# Reading a nanobody interface on a bacterial four-helix bundle protein

The surface covered by the binder was a stretch of neighbouring helices on a bacterial four-helix bundle protein, together with nearby loops and the C-terminal tail. It mixed hydrophobic side chains with polar and charged ones. The binder was a 112-residue nanobody, numbered here sequentially along its chain.

Target sequence: MAGTIPERDWKIMKMASQNLLETFYKRINQQAIAILKEDTSSEHEKYLKLSQLMQNSNRMIGECFDDWRRSKLIVRLLALQHHGLLSPDLVDQLTEETQKTLKAFEEIRKEA

Starting nanobody: EVQLVESGGGLVQAGGSLRLSCVASGIILEYSRTAWYRQPPGNERDWVATIVNDSTSYADSVKGRFTVSRDNAKNTLYLQMNSLEPEDTATYYCWDNFFNIWGQGTLVTVSS

Predicted starting complex, target first:
């Protein structure tokens, strides 16, 4: 029972991770477009914001996707939740134990 | 400019209601973790509410009275404030975690 429950969550997230990363890249690209289309910004301001976007995106990729292994699953889930990449549909597929853990940490870390 | 702009502040009687708006330019709020903070006169900035994806959280002092929401089509964050108390008097700020950008704030004064 215990080993099966962690293994199910791991398999679900391992399968989902490619789509999550692709979704994240799409969001980064759309954000870059929004910066470039801002009609009251100087070209210098746009350049600086794009640089910030890439730096912040690399940090977030590290938090959510680097060192992807079973022992880090909860940490990765919390990071994905923090950055809004963990949809309710995906959470509903996880074990009840993991769902309770995510909810408990959300209450503890409710501040921004 | 790439920015957040708050509006909707003003003078209101205790027990009243007010809705604050935060319009984003060059920042896609749907993709970010965003929050409302407030700074009472002579005090430090306090966390009020956070929204990420569809998940919301609130400071204990505002639970049941305040509601944070987001309109993705308008790229606007809202704070609905009900049952206002004089202790809610503050400058209210919206904040974007991704870029670490603050709005300039909107003043809410609750008179007894």
């Amino acid at each position: 029972m215990a080993g099966t429950i962690p293994e199910r969550d791991w398999k679900i997230m391992k399968m989902a991770s490619q789509n999550l990363l692709e979704t994240f890249y799409k969001r980064i690209n759309q954000q870059a477009i929004a910066i470039l289309k801002e009609d009251t910004s100087s070209e210098h301001e746009k350049y600086l914001k794009l640089s910030q976007l890439m730096q912040n995106s690399n940090r977030m990729i590290g938090e959510c996707f680097d060192d992807w292994r079973r022992s880090k699953l909860i940490v990765r889930l919390l990071a994905l939740q923090h950055h809004g990449l963990l949809s309710p549909d995906l959470v509903d597929q996880l074990t009840e134990e993991t769902q309770k853990t995510l909810k408990a940490f959300e209450e503890i870390r409710k501040e921004a | 400019e790439v920015q957040l702009v708050e509006s909707g502040g003003g003078l209101v009687q205790a027990g009243g209601s007010l809705r604050l708006s935060c319009v984003a330019s060059g920042i896609i709020l749907e993709y970010s973790r965003t929050a409302w903070y407030r700074q009472p006169p002579g005090n430090e900035r306090d966390w009020v509410a956070t929204i990420v994806n569809d998940s919301t959280s609130y400071a204990d002092s505002v639970k049941g009275r305040f509601t944070v929401s987001r309109d993705n089509a308008k790229n606007t964050l809202y704070l609905q404030m009900n049952s206002l108390e004089p202790e809610d008097t503050a400058t209210y700020y919206c904040w974007d975690n991704f870029f670490n950008i603050w709005g300039q704030g909107t003043l809410v004064t609750v008179s007894s």

Every structure and binding effect described here was computed, and none was measured. Each variant carried one mutation and was compared with the incumbent, the best design up to that point.

## 1. S57E

Ser57, in the binder's CDR2, formed a hydrogen bond to the backbone of the target's Lys110. In this binder, S57E was predicted to reduce binding severely.

The variant could not be placed reliably on the target, so its contacts were unknown. Glutamate cannot stand in for a short hydroxyl donor, and its charge may have been unwelcome near the target's Glu106 and Glu111.

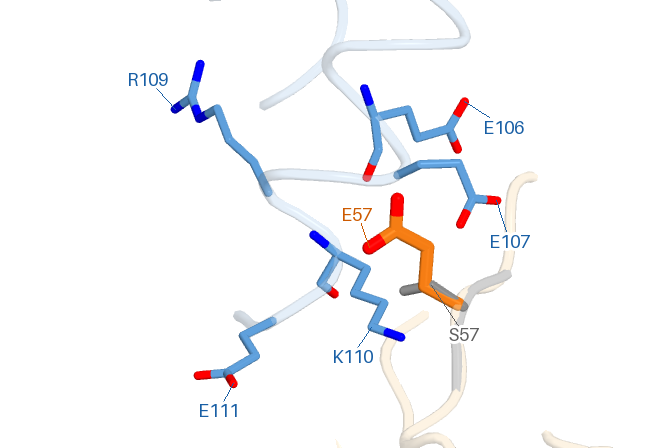
S57E overlaid on the incumbent's pose near target Glu106, Lys110 and Glu111, with the old side chain gray, the new one orange and target residues blue. In every panel, a dashed line is a polar contact in that particular model; the description keeps to bonds found in a majority of the models.

## 2. F98G

Phe98, in the binder's CDR3, rested against the target's Leu53, Asn56 and Met60, and its backbone hydrogen-bonded to Asn56. When it came to F98G, modelled binding got much worse.

No trustworthy binding mode emerged. Glycine removes the whole ring and makes a loop more flexible, so the mutation probably cost both a hydrophobic anchor and some of the order in CDR3.

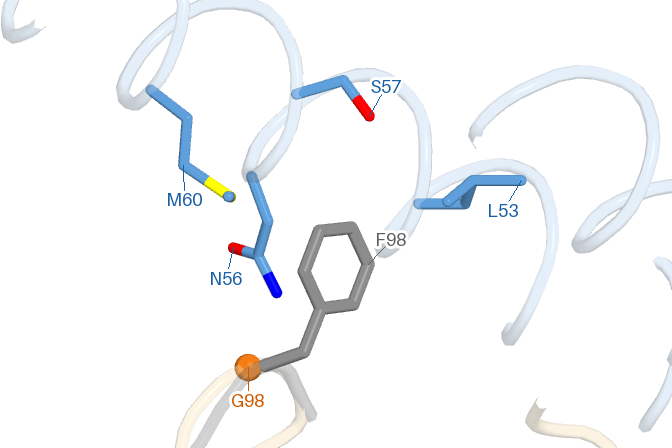
F98G overlaid on the incumbent's pose beside target Leu53, Asn56 and Met60.

## 3. I28N

The binder's Ile28, in CDR1, lay against the target's Gln30, Gln31 and Ala34, with a backbone hydrogen bond to Gln31. Carrying I28N, the binder was predicted to engage the target far less readily.

Its position on the target became uncertain. Asparagine is similar in size to isoleucine but costly to strip of water. The patch probably needed a nonpolar partner, since even glutamines offer aliphatic stems for packing.

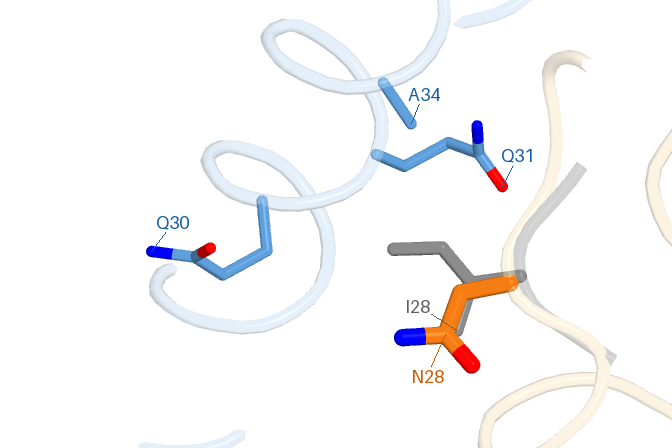
I28N overlaid on the incumbent's pose beside target Gln30, Gln31 and Ala34.

## 4. F99L

Phe99, in the binder's CDR3, touched the target's Gln31, Ile35, Lys49, Gln52 and Leu53, and its backbone hydrogen-bonded to Gln52. F99L was expected to raise affinity for the target, and this variant became the incumbent.

Leu99 kept the backbone bond and confined its packing to the hydrophobic Ile35 and Leu53. Elsewhere, the binder's Val2 gained contact with target Glu38, and its Arg33 moved a hydrogen bond from the backbone of target Glu111 to that of His82. The binder's Ser55 lost its bond to target Glu106. Leucine may have fitted between the helices more comfortably than a rigid ring, a reminder that touching more residues need not mean fitting better.

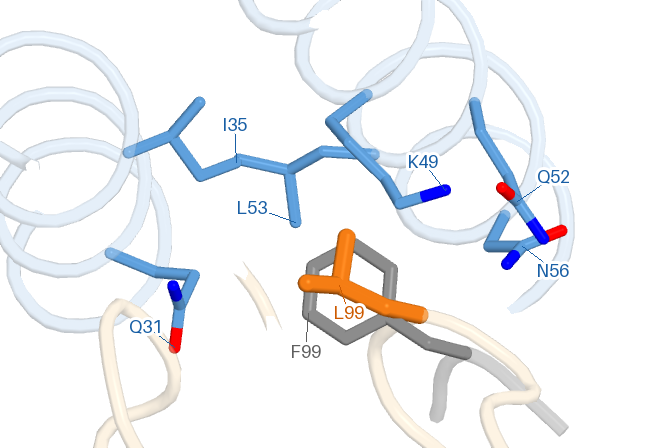
F99L among target Gln31, Ile35, Lys49, Gln52 and Leu53.

## 5. L99T

The next mutation replaced the binder's new Leu99, which met the target's Ile35 and Leu53, with threonine. Set against the incumbent, the predicted affinity of L99T came out far behind.

The modelled complex was too uncertain to interpret. Threonine is shorter, branches close to the backbone and carries a hydroxyl, so it probably left the hydrophobic site poorly filled.

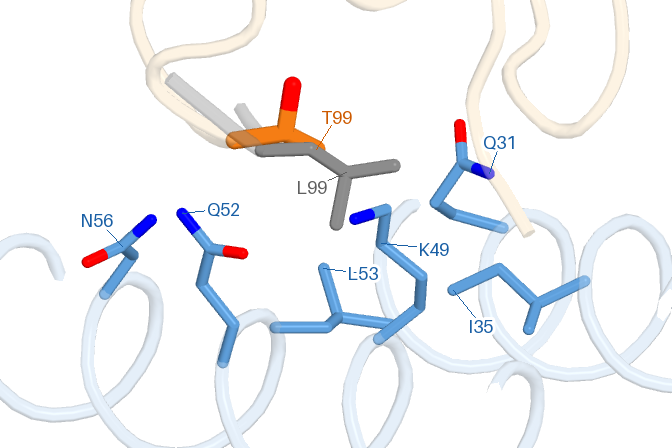
L99T overlaid on the incumbent's pose near target Ile35, Gln52 and Leu53.

## 6. T50D

Thr50, in the binder's CDR2, only grazed the target's Ala112. In this binder, T50D did not appreciably alter predicted binding, and the incumbent stayed.

Asp50 brushed the target's Lys110 instead, while the binder's Asp60 lost its salt bridge to that lysine and its Trp47 lost contact with target Ala112. The even result suggested that these contacts at the target's tail contributed little or were offset.

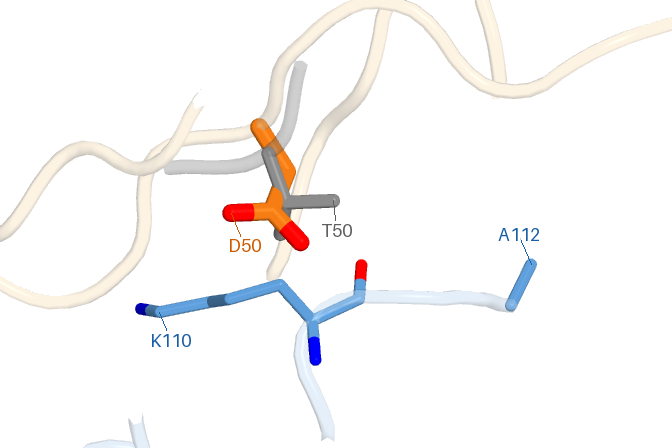
T50D near target Lys110 and Ala112.

## 7. N53F

Asn53, in the binder's CDR2, sat against Gly84 in a loop of the target. With N53F, computed binding to the target got much worse.

No dependable arrangement of the two proteins was found. A glycine exposes its backbone to close approach, and a broad, rigid ring may have been too bulky for that spot.

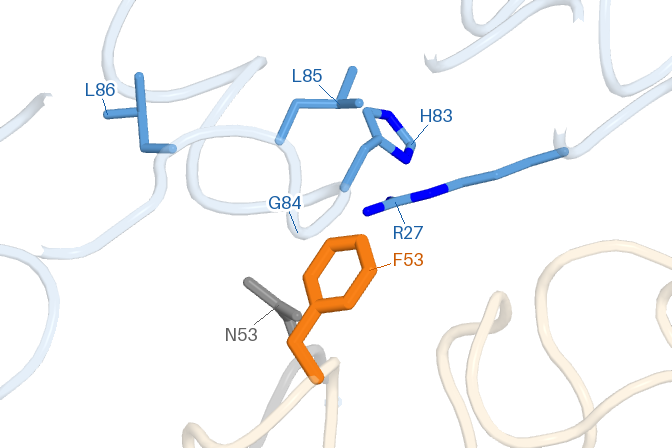
N53F overlaid on the incumbent's pose near target His83, Gly84 and Leu85.

## 8. N97S

Asn97, in the binder's CDR3, made only slight contact with the target's Asn56 and Met60. With N97S in place, the binder was predicted to bind far less readily.

The variant had no well-defined placement, and the weak original contacts did not explain so large a loss. Perhaps serine was too short to support the loop or to reach the target.

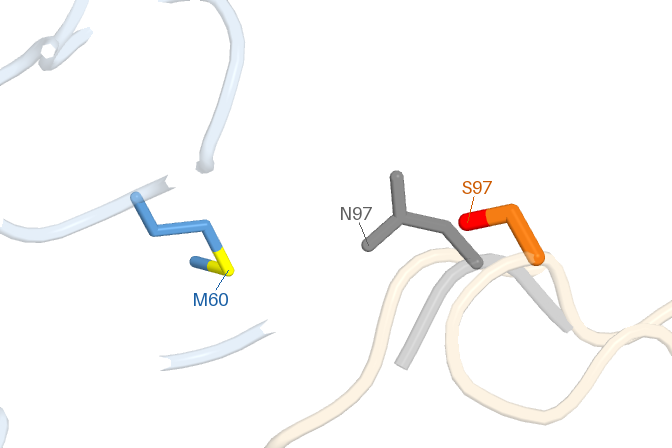
N97S beside target Met60.

## 9. Y31S

Tyr31, in the binder's CDR1, leaned on the target's Arg27 and Gln30. Y31S was expected to lower affinity for the target.

Ser31 still touched Arg27 but no longer reached Gln30, and the binder's Trp47 lost contact with target Arg109 and Ala112. An aromatic face can cover long polar side chains, and serine probably offered too little surface to do so.

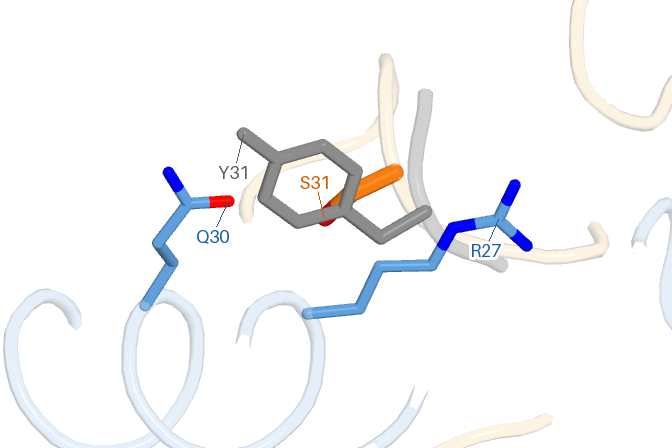
Y31S beside target Arg27 and Gln30.

## 10. S32N

Ser32, in the binder's CDR1, had no persistent contact with the target. The computed affinity of the S32N variant came out far behind that of the incumbent.

The complex could no longer be modelled with confidence, and no lost contact accounted for this. The larger side chain may have disturbed the shape of CDR1.

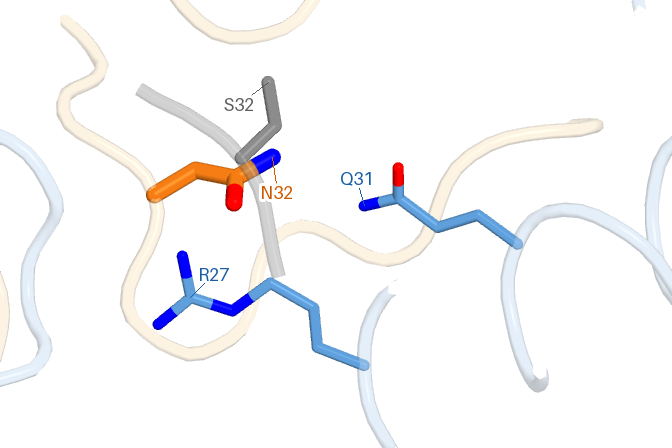
S32N near target Arg27 and Gln31.

## 11. N97E

The incumbent still had Asn97, at the fringe of the target's Asn56 and Met60. In this binder, N97E boosted predicted binding, and the variant became the new incumbent, carrying F99L with it.

Glu97 settled against Met60 and hydrogen-bonded to the target's His82 and His83. Its longer stem apparently supplied packing while delivering a carboxylate to the histidines, which can donate hydrogen bonds. Reach would explain the order at this position, with serine below asparagine and glutamate above it, although charge may also have helped.

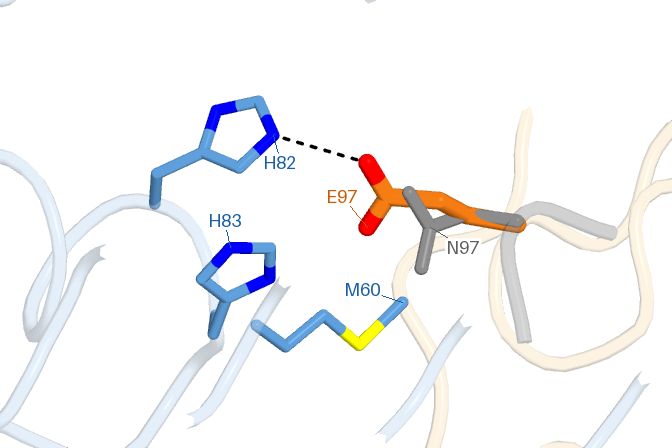
N97E with target Met60, His82 and His83.

## 12. L99Y

The binder's Leu99 contacted the target's Ile35 and Leu53 and made a backbone hydrogen bond to Gln52. When it came to L99Y, predicted binding got much worse.

No convincing bound structure was obtained. Phenylalanine had been accommodated here in the starting design, so the ring alone was an unlikely cause. Tyrosine's hydroxyl probably added length and polarity that a snug hydrophobic site could not accept.

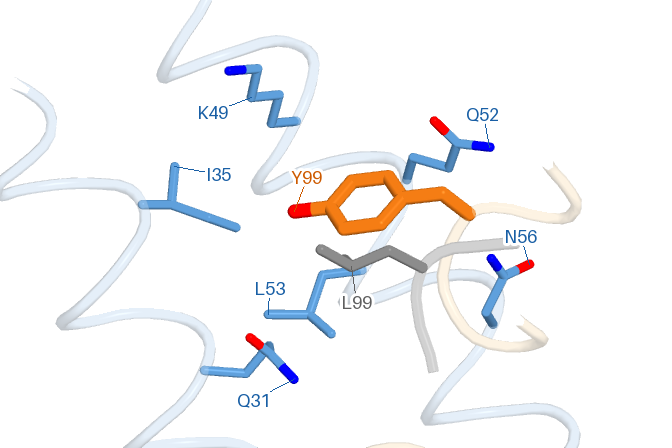
L99Y overlaid on the incumbent's pose near target Ile35, Lys49, Gln52 and Leu53.

## 13. N53L

In this incumbent, the binder's Asn53 both touched the target's Gly84 and hydrogen-bonded to its backbone. Given N53L, the binder was predicted to bind about as before, so the mutation was not carried forward.

The leucine kept the contact with Gly84 but lost the hydrogen bond. Together with N53F, this suggested that size and shape mattered more than polarity here.

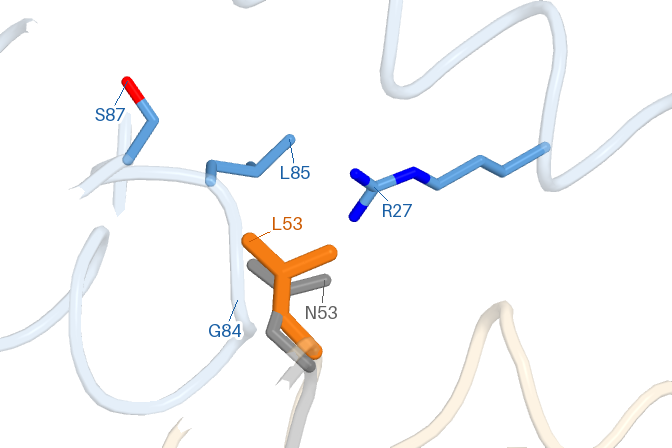
N53L near target Arg27, Gly84 and Leu85.

## 14. G26F

Gly26, in the binder's CDR1, made a backbone hydrogen bond to the target's Gln31. G26F was expected to lower affinity sharply.

The variant's placement was unreliable. Glycine allows close approach and backbone angles that other residues resist, so phenylalanine may have crowded the target or reshaped the loop.

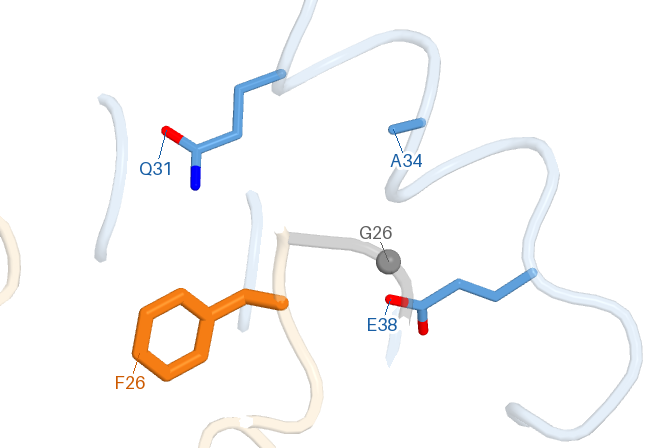
G26F overlaid on the incumbent's pose near target Gln31, Ala34 and Glu38.

## 15. G26L

The binder's Gly26, with its backbone bond to the target's Gln31, was next changed to leucine. Against the incumbent, the modelled affinity of G26L came out far behind.

Again no credible complex resulted. Since an aliphatic side chain fared as poorly as an aromatic one, the position probably depended on glycine's small size or backbone freedom.

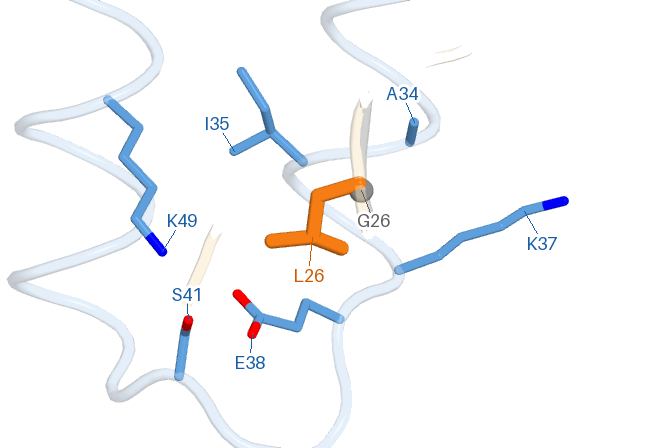
G26L overlaid on the incumbent's pose near target Ala34, Ile35 and Glu38.

## 16. Y58Q

Tyr58, in the binder's CDR2, just brushed the target's Lys110. In this binder, Y58Q left predicted binding essentially unaltered, and the incumbent was kept.

Gln58 made no lasting contact with the target, which suggested that the ring had contributed little.

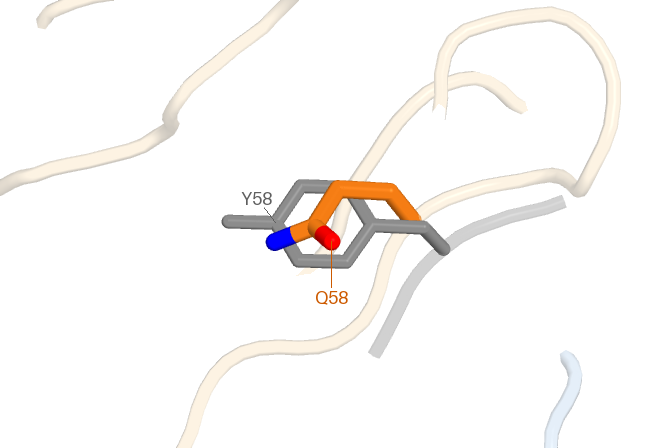
Y58Q, with no target residue close enough to be drawn.

## The best design and what the target favored

The best design was variant 11, which combined F99L and N97E. It was predicted to bind far better than the starting nanobody, although its modelled interface was only moderately confident.

Final nanobody: EVQLVESGGGLVQAGGSLRLSCVASGIILEYSRTAWYRQPPGNERDWVATIVNDSTSYADSVKGRFTVSRDNAKNTLYLQMNSLEPEDTATYYCWDEFLNIWGQGTLVTVSS

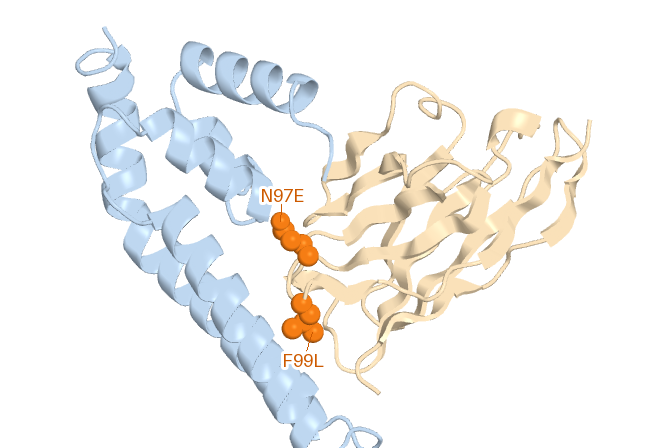
The final complex, with the target pale blue, the binder pale orange and the side chains changed by F99L and N97E as orange spheres.

The predictions favored an interface anchored by the binder's CDR3. Position 97 did best with glutamate, long enough to reach the target's His82 and His83. Position 98 favored keeping its large hydrophobic ring, which in the final model lay among the target's Phe24, Arg27, Ile28, Gln31, Leu53 and Met60. Position 99 preferred leucine against the target's Ile35 and Leu53, accepted phenylalanine, and fared badly with threonine or tyrosine.

In the binder's CDR1, the predictions favored glycine at 26, nonpolar isoleucine at 28, aromatic tyrosine at 31 and small serine at 32. In CDR2, they favored a medium-sized residue at 53 and serine over glutamate at 57, while 50 and 58 each tolerated the substitution tried. The changes to avoid were shrinking the side chains at 31, 97 and 98, adding polarity at 28 or 99, and adding bulk at 26, 32, 53 or 57.